# A minibinder against immunity protein 8

The target is immunity protein 8 of a polymorphic toxin system from Streptosporangiaceae.

Target sequence, possibly a single domain: MSSFRWPDLEDGHGVADPAHACELLEMYVGPQSEPGEERFQLTVCTPSALAERLHHHPVLIGRHWLFVPELRPAEVGRWLSDRIAVLEAATWSELAAKIGRIGEWEFEDWLGGPEE

Starting binder: EEIRLPLEEAEEVRKEVVEKIVEFLRRNGFKYRVKEPLGNYSVLVKDLKKNRSRIEEELSRIEVKGFGAEVRGGSIIIKRSRRVRILR

Computed backbone of the complex, before any changes:
């Protein structure tokens, strides 16, 4: 199961200007067979908001960005839920790594080492 | 009792909350990693589940202008009270 949080939006309300928006989205996804969830984050952004941001950050690494012509939170959530639902893996860690291609997994690079 | 904050002030408040979290974590020897995407902090903590009660107890004492913190997933996130509105 997955849930979504838009930390800078009020209670599921949309953005003031869907055609010009850039928002952090938090996804919480966990294994179906266990309680618990893990955090993945991504930036959801319109092309015009990206252009504005590049005036202040002349280079941006585009990992974990989702680009939309208009930012509509419910539609973004539905698309992500559908995309995640078709992912398959033998273990949660492998599934989380696949989800991590879309949103930044909180444990990315955290498990790199024999001390696990 | 609505709190209205300009975006810049809200970002400063979130930074203050995260500094209090980091001070607690550092003082108690936790390994952690801070991420700050779009001015929204999250703090990943090693062995958070094993220490959840102690961490949550300290987080309950942290609040600045309607911003606090809670555990979600493997991280501590900043939580904005419903009474706070960020003015853009």
């Amino acid at each position: 199961m997955s849930s979504f949080r838009w930390p800078d939006l009020e209670d599921g309300h949309g953005v003031a200007d869907p055609a010009h928006a850039c928002e952090l989205l938090e996804m919480y996804v966990g294994p179906q067979s266990e309680p618990g969830e893990e955090r993945f984050q991504l930036t959801v952004c319109t092309p015009s908001a990206l252009a504005e941001r590049l005036h202040h950050h002349p280079v941006l690494i585009g990992r974990h960005w989702l680009f939309v012509p208009e930012l509509r939170p419910a539609e973004v959530g539905r698309w992500l839920s559908d995309r995640i639902a078709v992912l398959e893996a033998a273990t949660w860690s492998e599934l989380a790594a696949k989800i991590g291609r879309i949103g930044e997994w909180e444990f990315e690079d955290w498990l790199g080492g024999p001390e696990e | 009792e609505e709190i209205r904050l300009p975006l810049e002030e809200a970002e400063e408040v979130r930074k203050e909350v995260v500094e209090k979290i980091v001070e607690f974590l550092r003082r108690n020897g936790f390994k952690y990693r801070v991420k700050e995407p779009l001015g929204n902090y999250s703090v990943l903590v090693k062995d958070l589940k094993k220490n959840r009660s102690r961490i949550e107890e300290e987080l309950s004492r942290i609040e600045v202008k309607g911003f606090g913190a809670e555990v979600r997933g493997g991280s501590i996130i900043i939580k904005r009270s419903r009474r706070v509105r960020i003015l853009r």

The structures and changes in binding described here are all predictions, not measurements.

## Round 1: Leu44→His

Leu44, on the binder's third strand, rests against the target's Glu106, Phe107 and Trp110. With histidine in its place, predicted affinity falls. No reliable bound structure emerges, but a polar ring probably suits this aromatic patch less well than leucine does.

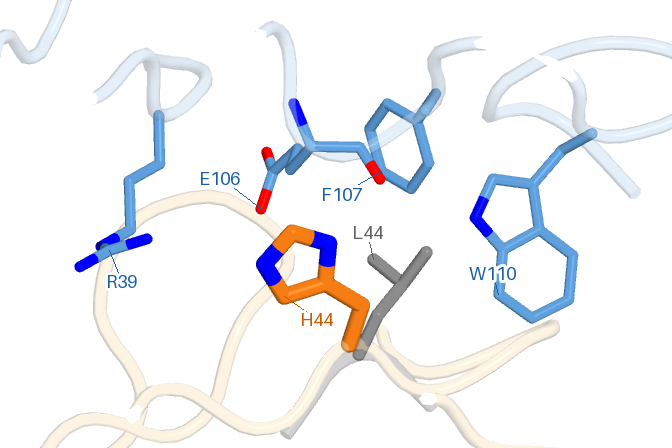
Leu44→His beside Arg39, Glu106, Phe107 and Trp110 of the target, with the old side chain gray, the new one orange and target residues blue. Dashes in these pictures mark polar contacts in a single prediction; the text counts only contacts that most of the models share.

## Round 2: Lys31→Trp/Ile77→Val/Arg80→Met

The binder's Lys31 grazes target Trp110. On the fifth strand, Ile77 lies against target Arg5 and Arg39, while Arg80 hydrogen-bonds to the target backbone at Pro7 and Leu9. Mutating all three is predicted to weaken binding greatly, leaving the binder's placement uncertain. Methionine cannot donate arginine's hydrogen bonds, which may contribute.

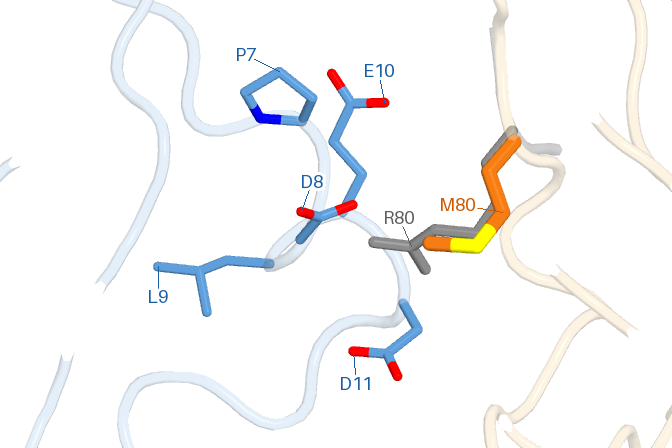
Arg80→Met beside target residues Pro7 through Asp11.

## Round 3: Glu36→Lys/Pro37→Arg/Gly73→Ser

On the binder's second strand, Glu36 has no steady partner and Pro37 touches target Leu24 and Gln41. Binder Gly73 skims target Glu37, Glu38 and Glu106. Predicted affinity rises sharply, and this variant becomes the working design.

Arg37 keeps proline's contacts, adding a hydrogen bond to target Thr43 and a salt bridge to target Glu104. Neither Lys36 nor Ser73 engages the target steadily, so arginine's reach and charge offer a plausible, though unisolated, explanation.

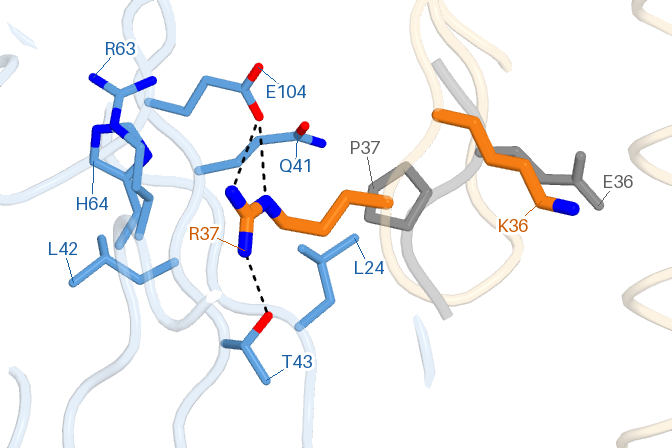
Pro37→Arg/Glu36→Lys with target Leu24, Gln41, Thr43 and Glu104.

## Round 4: Arg85→Glu

Arg85, on the binder's sixth strand, leans on target Glu10. Reversing its charge leaves predicted affinity about the same, and the mutation is set aside. Glutamate keeps the contact despite the like charges, suggesting that charge matters little here.

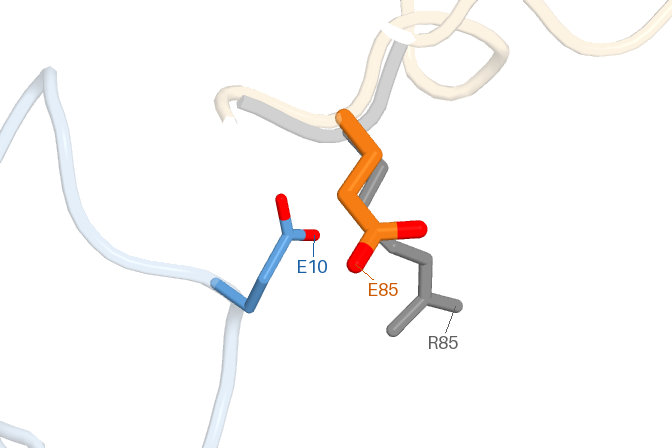
Arg85→Glu beside target Glu10.

## Round 5: Tyr32→Gln/Asn40→Glu/Arg72→Glu

In the binder, Tyr32 brushes target Trp110, Asn40 touches target Leu24, and Arg72 lies on target Tyr28 while hydrogen-bonding to the backbone of target Glu37. The variant is expected to be a much weaker binder. It cannot be placed reliably, perhaps because an already acidic target repels the new carboxylates.

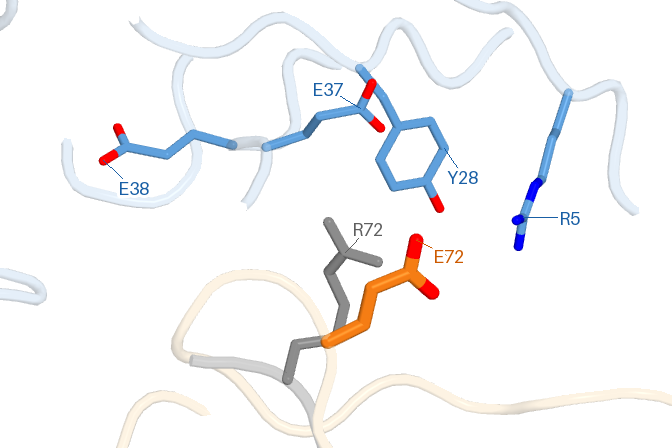
Arg72→Glu, overlaid on the earlier design's pose, with target Arg5, Tyr28, Glu37 and Glu38.

## Round 6: Val84→Ala

Val84, on the binder's sixth strand, only just reaches target Glu10. Shortening it is expected neither to help nor to hurt, and valine stays. Alanine makes no steady contact, so the original one probably contributes little.

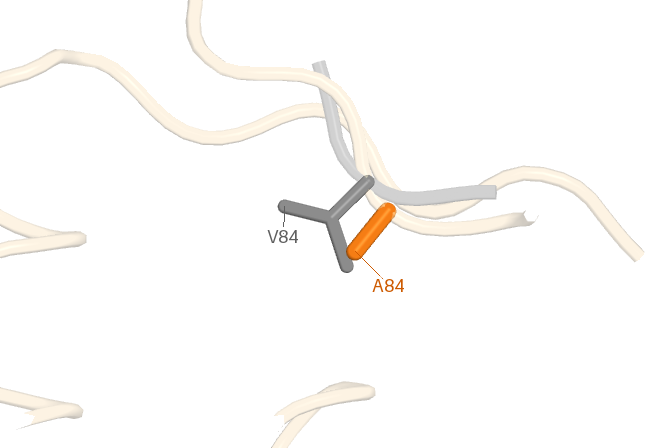
Val84→Ala, with no target residue near enough to draw.

## Round 7: Ile77→Glu/Arg80→Asn

Binder Ile77 lightly touches target Tyr28 and Arg39, and Arg80 now supplements its backbone bonds with a salt bridge to target Glu10. Predicted affinity falls steeply, with no trustworthy complex. Asparagine may be too short to stand in for arginine, though the added acid could also be responsible.

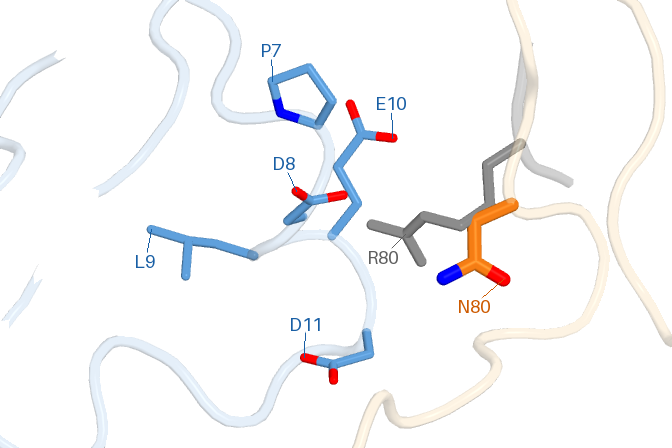
Arg80→Asn beside target residues Pro7 through Asp11.

## Round 8: Arg72→Met/Arg85→Glu

Binder Arg72 contacts the target's Tyr28 and Glu37 backbone, and Arg85 meets target Glu10. Predicted binding is essentially unchanged, so neither mutation is kept. Glu85 retains its partner, Met72 still covers the tyrosine, and binder Ser75 gains a hydrogen bond to target Arg39. Packing may be enough at position 72.

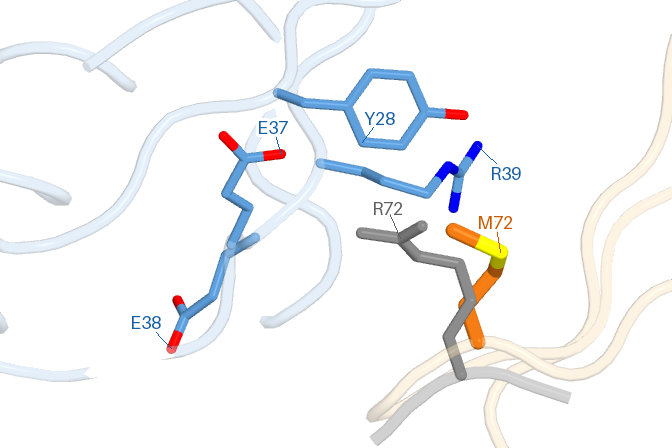
Arg72→Met with target Tyr28, Glu37, Glu38 and Arg39.

## Round 9: Arg37→His/Lys49→Thr/Arg82→Glu

Binder Arg37 engages target Leu24, Gln41, Thr43 and Glu104. Lys49, in the binder's second helix, grazes target Glu115, and its Arg82 pairs with target Asp11. These mutations are expected to hurt badly, and no dependable binding mode appears. Removing positive charges that face target acids is a likely cause.

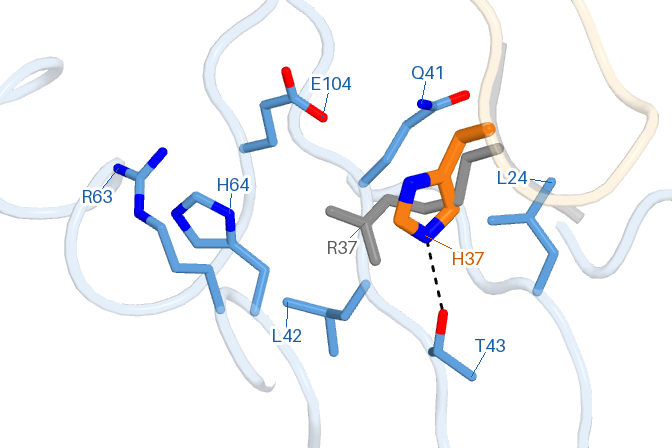
Arg37→His with target Leu24, Gln41, Thr43 and Glu104.

## Round 10: Gly39→Arg/Arg85→Glu

Gly39, in a binder loop, has no lasting target contact, while Arg85 touches target Glu10. The pair is predicted to strengthen binding, and both enter the working design.

The binder's new Arg39 forms salt bridges with target Asp8 and Glu23 and hydrogen-bonds to the backbone of target Cys22, despite target Arg53 nearby. Glu85 keeps the old contact and made no difference alone, so the gain probably comes from arginine reaching those acids.

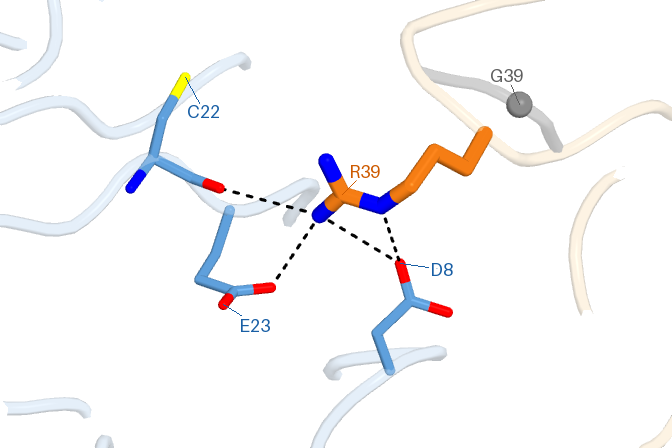
Gly39→Arg with target Asp8, Cys22 and Glu23.

## Round 11: Ile77→Val

Binder Ile77 sits against the target's Arg39. Predicted affinity holds level with valine, which is not adopted. The smaller branched side chain keeps the contact, so isoleucine's extra carbon seems dispensable.

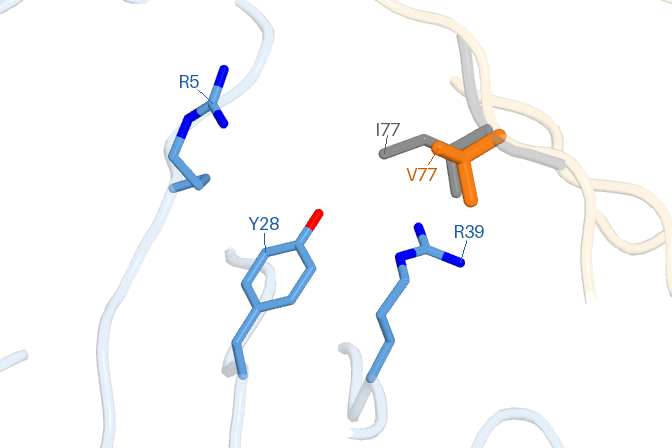
Ile77→Val with target Arg5, Tyr28 and Arg39.

## Round 12: Arg37→Phe/Arg80→Leu

Binder Arg37 now reaches target Leu42, Arg63 and His64 as well as its earlier partners, while Arg80 holds target Pro7, Leu9 and Glu10. Making both hydrophobic is predicted to weaken binding severely. The bound arrangement is uncertain, plausibly because neither new side chain can form hydrogen bonds or salt bridges.

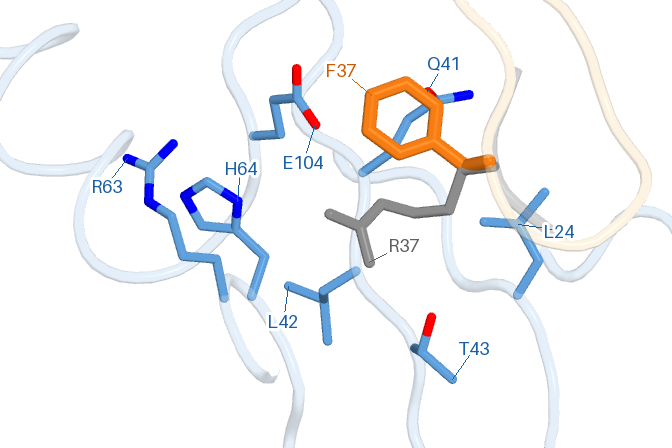
Arg37→Phe with target Leu24, Thr43, His64 and Glu104.

## Round 13: Arg37→Tyr/Arg39→Val

Among their contacts, binder Arg37 pairs with target Glu104, and binder Arg39 with target Asp8 and Glu23. A far weaker binder is expected when both are replaced. Tyr37 still packs and hydrogen-bonds around target Thr43, but Val39 scarcely reaches target Asp8. The salt bridges lost at both positions may explain the drop.

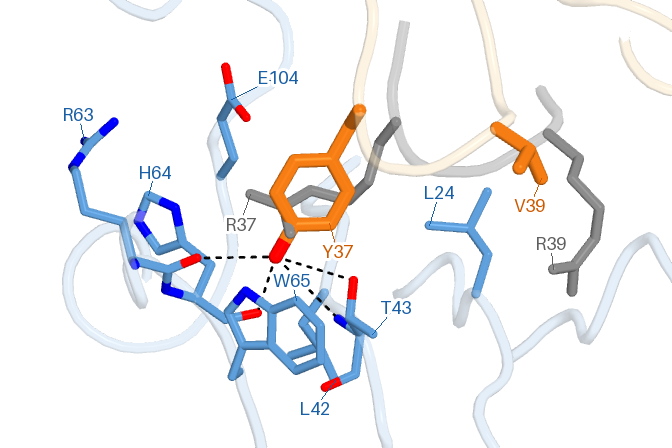
Arg37→Tyr/Arg39→Val with target Leu24, Thr43, Arg63, His64 and Glu104.

## Round 14: Leu38→Gly

Leu38, in a binder loop, nestles against target Cys22, Glu23 and Leu24. Removing its side chain makes predicted affinity fall sharply. Glycine has no steady contact, and salt bridges from binder Lys35 to target Glu104 and from binder Arg39 to target Asp8 disappear. Leucine probably both packs and steadies its neighbours.

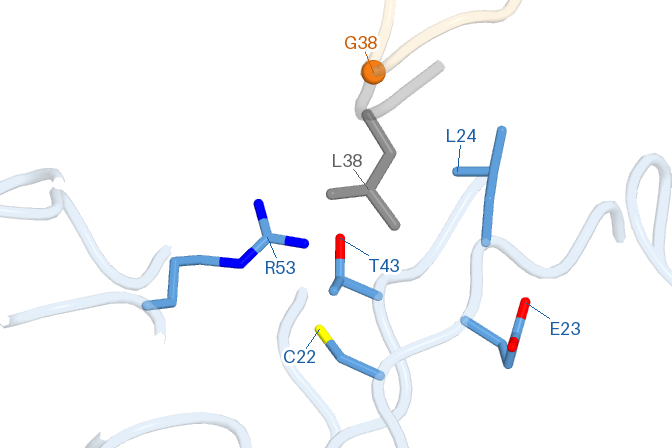
Leu38→Gly with target Cys22, Glu23 and Leu24.

## Round 15: Val71→Ile

Val71, on the binder's fourth strand, makes no consistent contact with the target. The isoleucine variant is expected to be a stronger binder and becomes the working design.

Ile71 also lacks a target partner, so direct contacts do not explain the gain. Elsewhere, binder Lys31 and Lys46 meet target Leu111 while some other contacts lapse, perhaps reflecting a small adjustment of the fold.

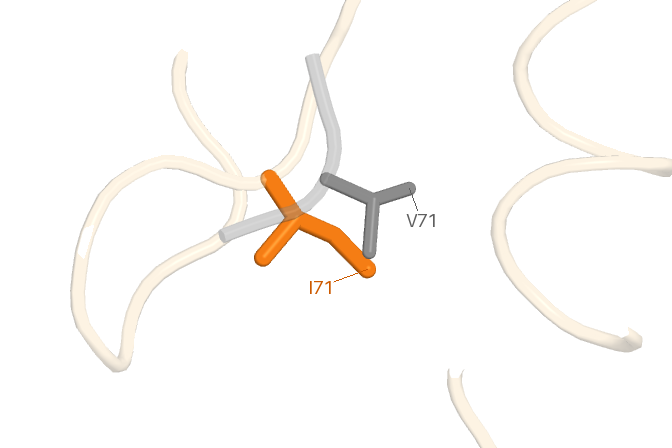
Val71→Ile, with no target residue close enough to show.

## Round 16: Leu38→Met/Asn40→Gln/Arg72→Lys

Binder Leu38 covers target Cys22 through Leu24, Asn40 adjoins target Leu24, and Arg72 now engages target Ser3, Tyr28 and Glu37. Together these conservative mutations are expected to hurt greatly.

The packing partners remain, but Lys72 lacks arginine's hydrogen bond to target Ser3 and salt bridge to target Glu37. Since methionine was tolerated there earlier, altered fit at positions 38 and 40 may also matter.

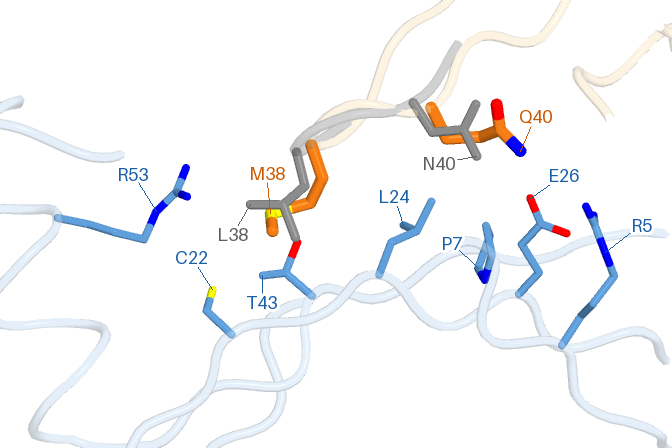
Leu38→Met/Asn40→Gln with target Cys22, Leu24, Glu26 and Thr43.

## Round 17: Leu38→Gly/Leu44→Arg

Binder Leu38 lies on target Cys22 through Leu24, and Leu44 on target Glu106, Phe107 and Trp110. Predicted affinity falls heavily without them. Gly38 loses its contacts, while Arg44 touches target Trp110 and hydrogen-bonds to the target backbone at Glu106 and Glu108. Glycine alone already caused a large predicted loss, leaving arginine's effect unclear.

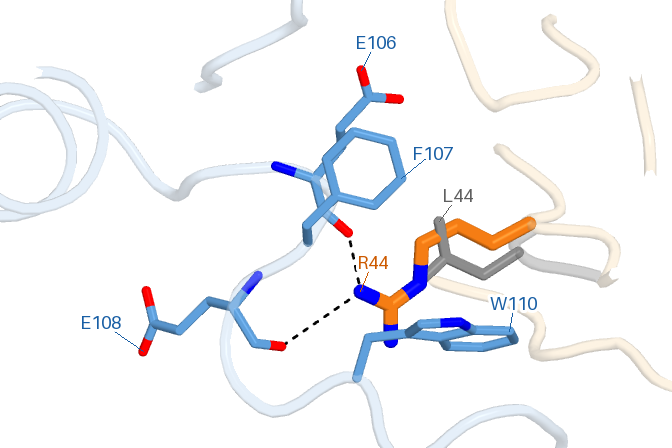
Leu44→Arg with target Glu106, Phe107, Glu108 and Trp110.

## Round 18: Gly74→Lys/Arg80→Lys

The backbone of binder Gly74 hydrogen-bonds to target Glu106, and Arg80 grips target Pro7, Leu9 and Glu10. The lysines are predicted to weaken binding markedly.

Lys74 trades the backbone bond for a salt bridge with target Glu38 and contact with target Phe107, while Lys80 merely brushes target Asp11. Positive charge alone apparently cannot reproduce the hydrogen bonding of arginine's forked tip, although either mutation could drive the loss.

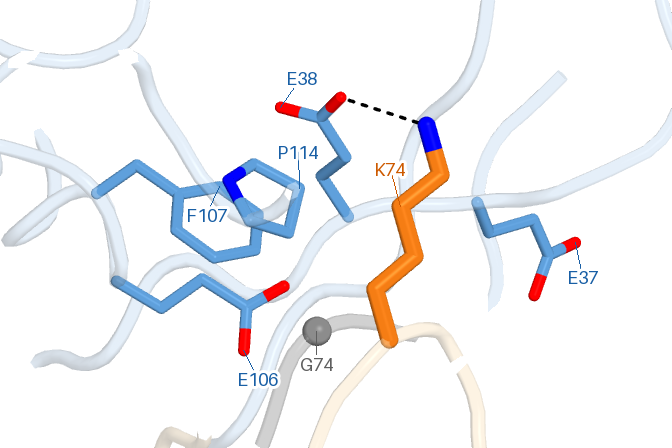
Gly74→Lys with target Glu38, Glu106 and Phe107.

## Round 19: Lys35→Ser/Asn40→Phe/Arg80→Ile

Binder Lys35 pairs with target Glu104 and bonds to the target backbone at Trp105 and Glu106. Asn40 touches target Leu24, and Arg80 holds target Pro7, Leu9 and Glu10. The variant is expected to bind far more weakly, and no convincing complex forms. Losing the polar contacts of both long, basic side chains is a reasonable explanation.

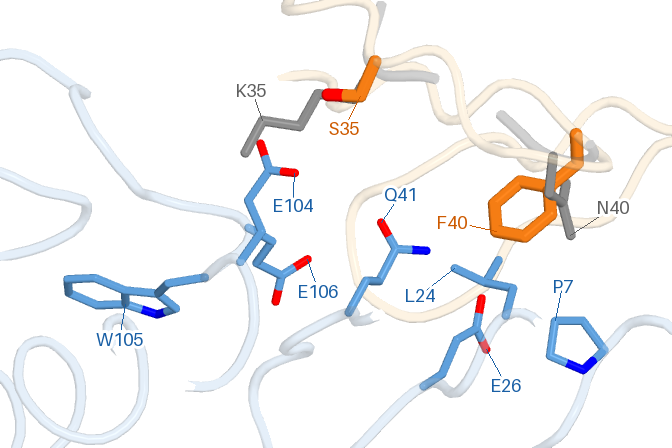
Asn40→Phe/Lys35→Ser with target Leu24, Glu104, Trp105 and Glu106.

## The resulting design

The best design, from round 15, carries Glu36→Lys/Pro37→Arg/Gly39→Arg/Val71→Ile/Gly73→Ser/Arg85→Glu. Its interface is modelled with confidence, and it is expected to bind far more strongly than the starting binder.

Final sequence: EEIRLPLEEAEEVRKEVVEKIVEFLRRNGFKYRVKKRLRNYSVLVKDLKKNRSRIEEELSRIEVKGFGAEIRSGSIIIKRSRRVEILR

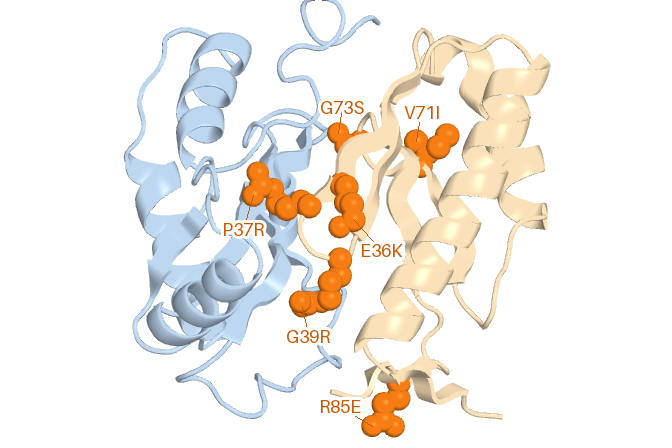
The whole final complex, with the target pale blue, the binder pale orange and side chains that differ from the start as orange spheres.

## What this target wants

The predictions favor long, basic side chains that reach the target's acids while hydrogen-bonding to its backbone. Binder Lys35 and Arg37 do this around target Glu104, binder Arg39 at target Asp8 and Glu23, and binder Arg80 along target Pro7 through Glu10. Every replacement of Arg37 or Arg80 accompanies a large predicted loss, though always alongside other mutations.

They also favor leucine at binder position 38, against target Cys22 through Leu24, and at 44, against target Phe107 and Trp110. Isoleucine is preferred to valine at binder position 71, despite having no steady target contact. There is latitude for methionine at 72, valine at 77, alanine at 84 and glutamate at 85.

On this evidence, a binder should avoid glycine at 38, histidine at 44 and the loss of its anchoring arginines, even to lysine. New acids at 40, 72, 77 or 82 also deserve caution, since they appear only in combinations predicted to bind much more weakly.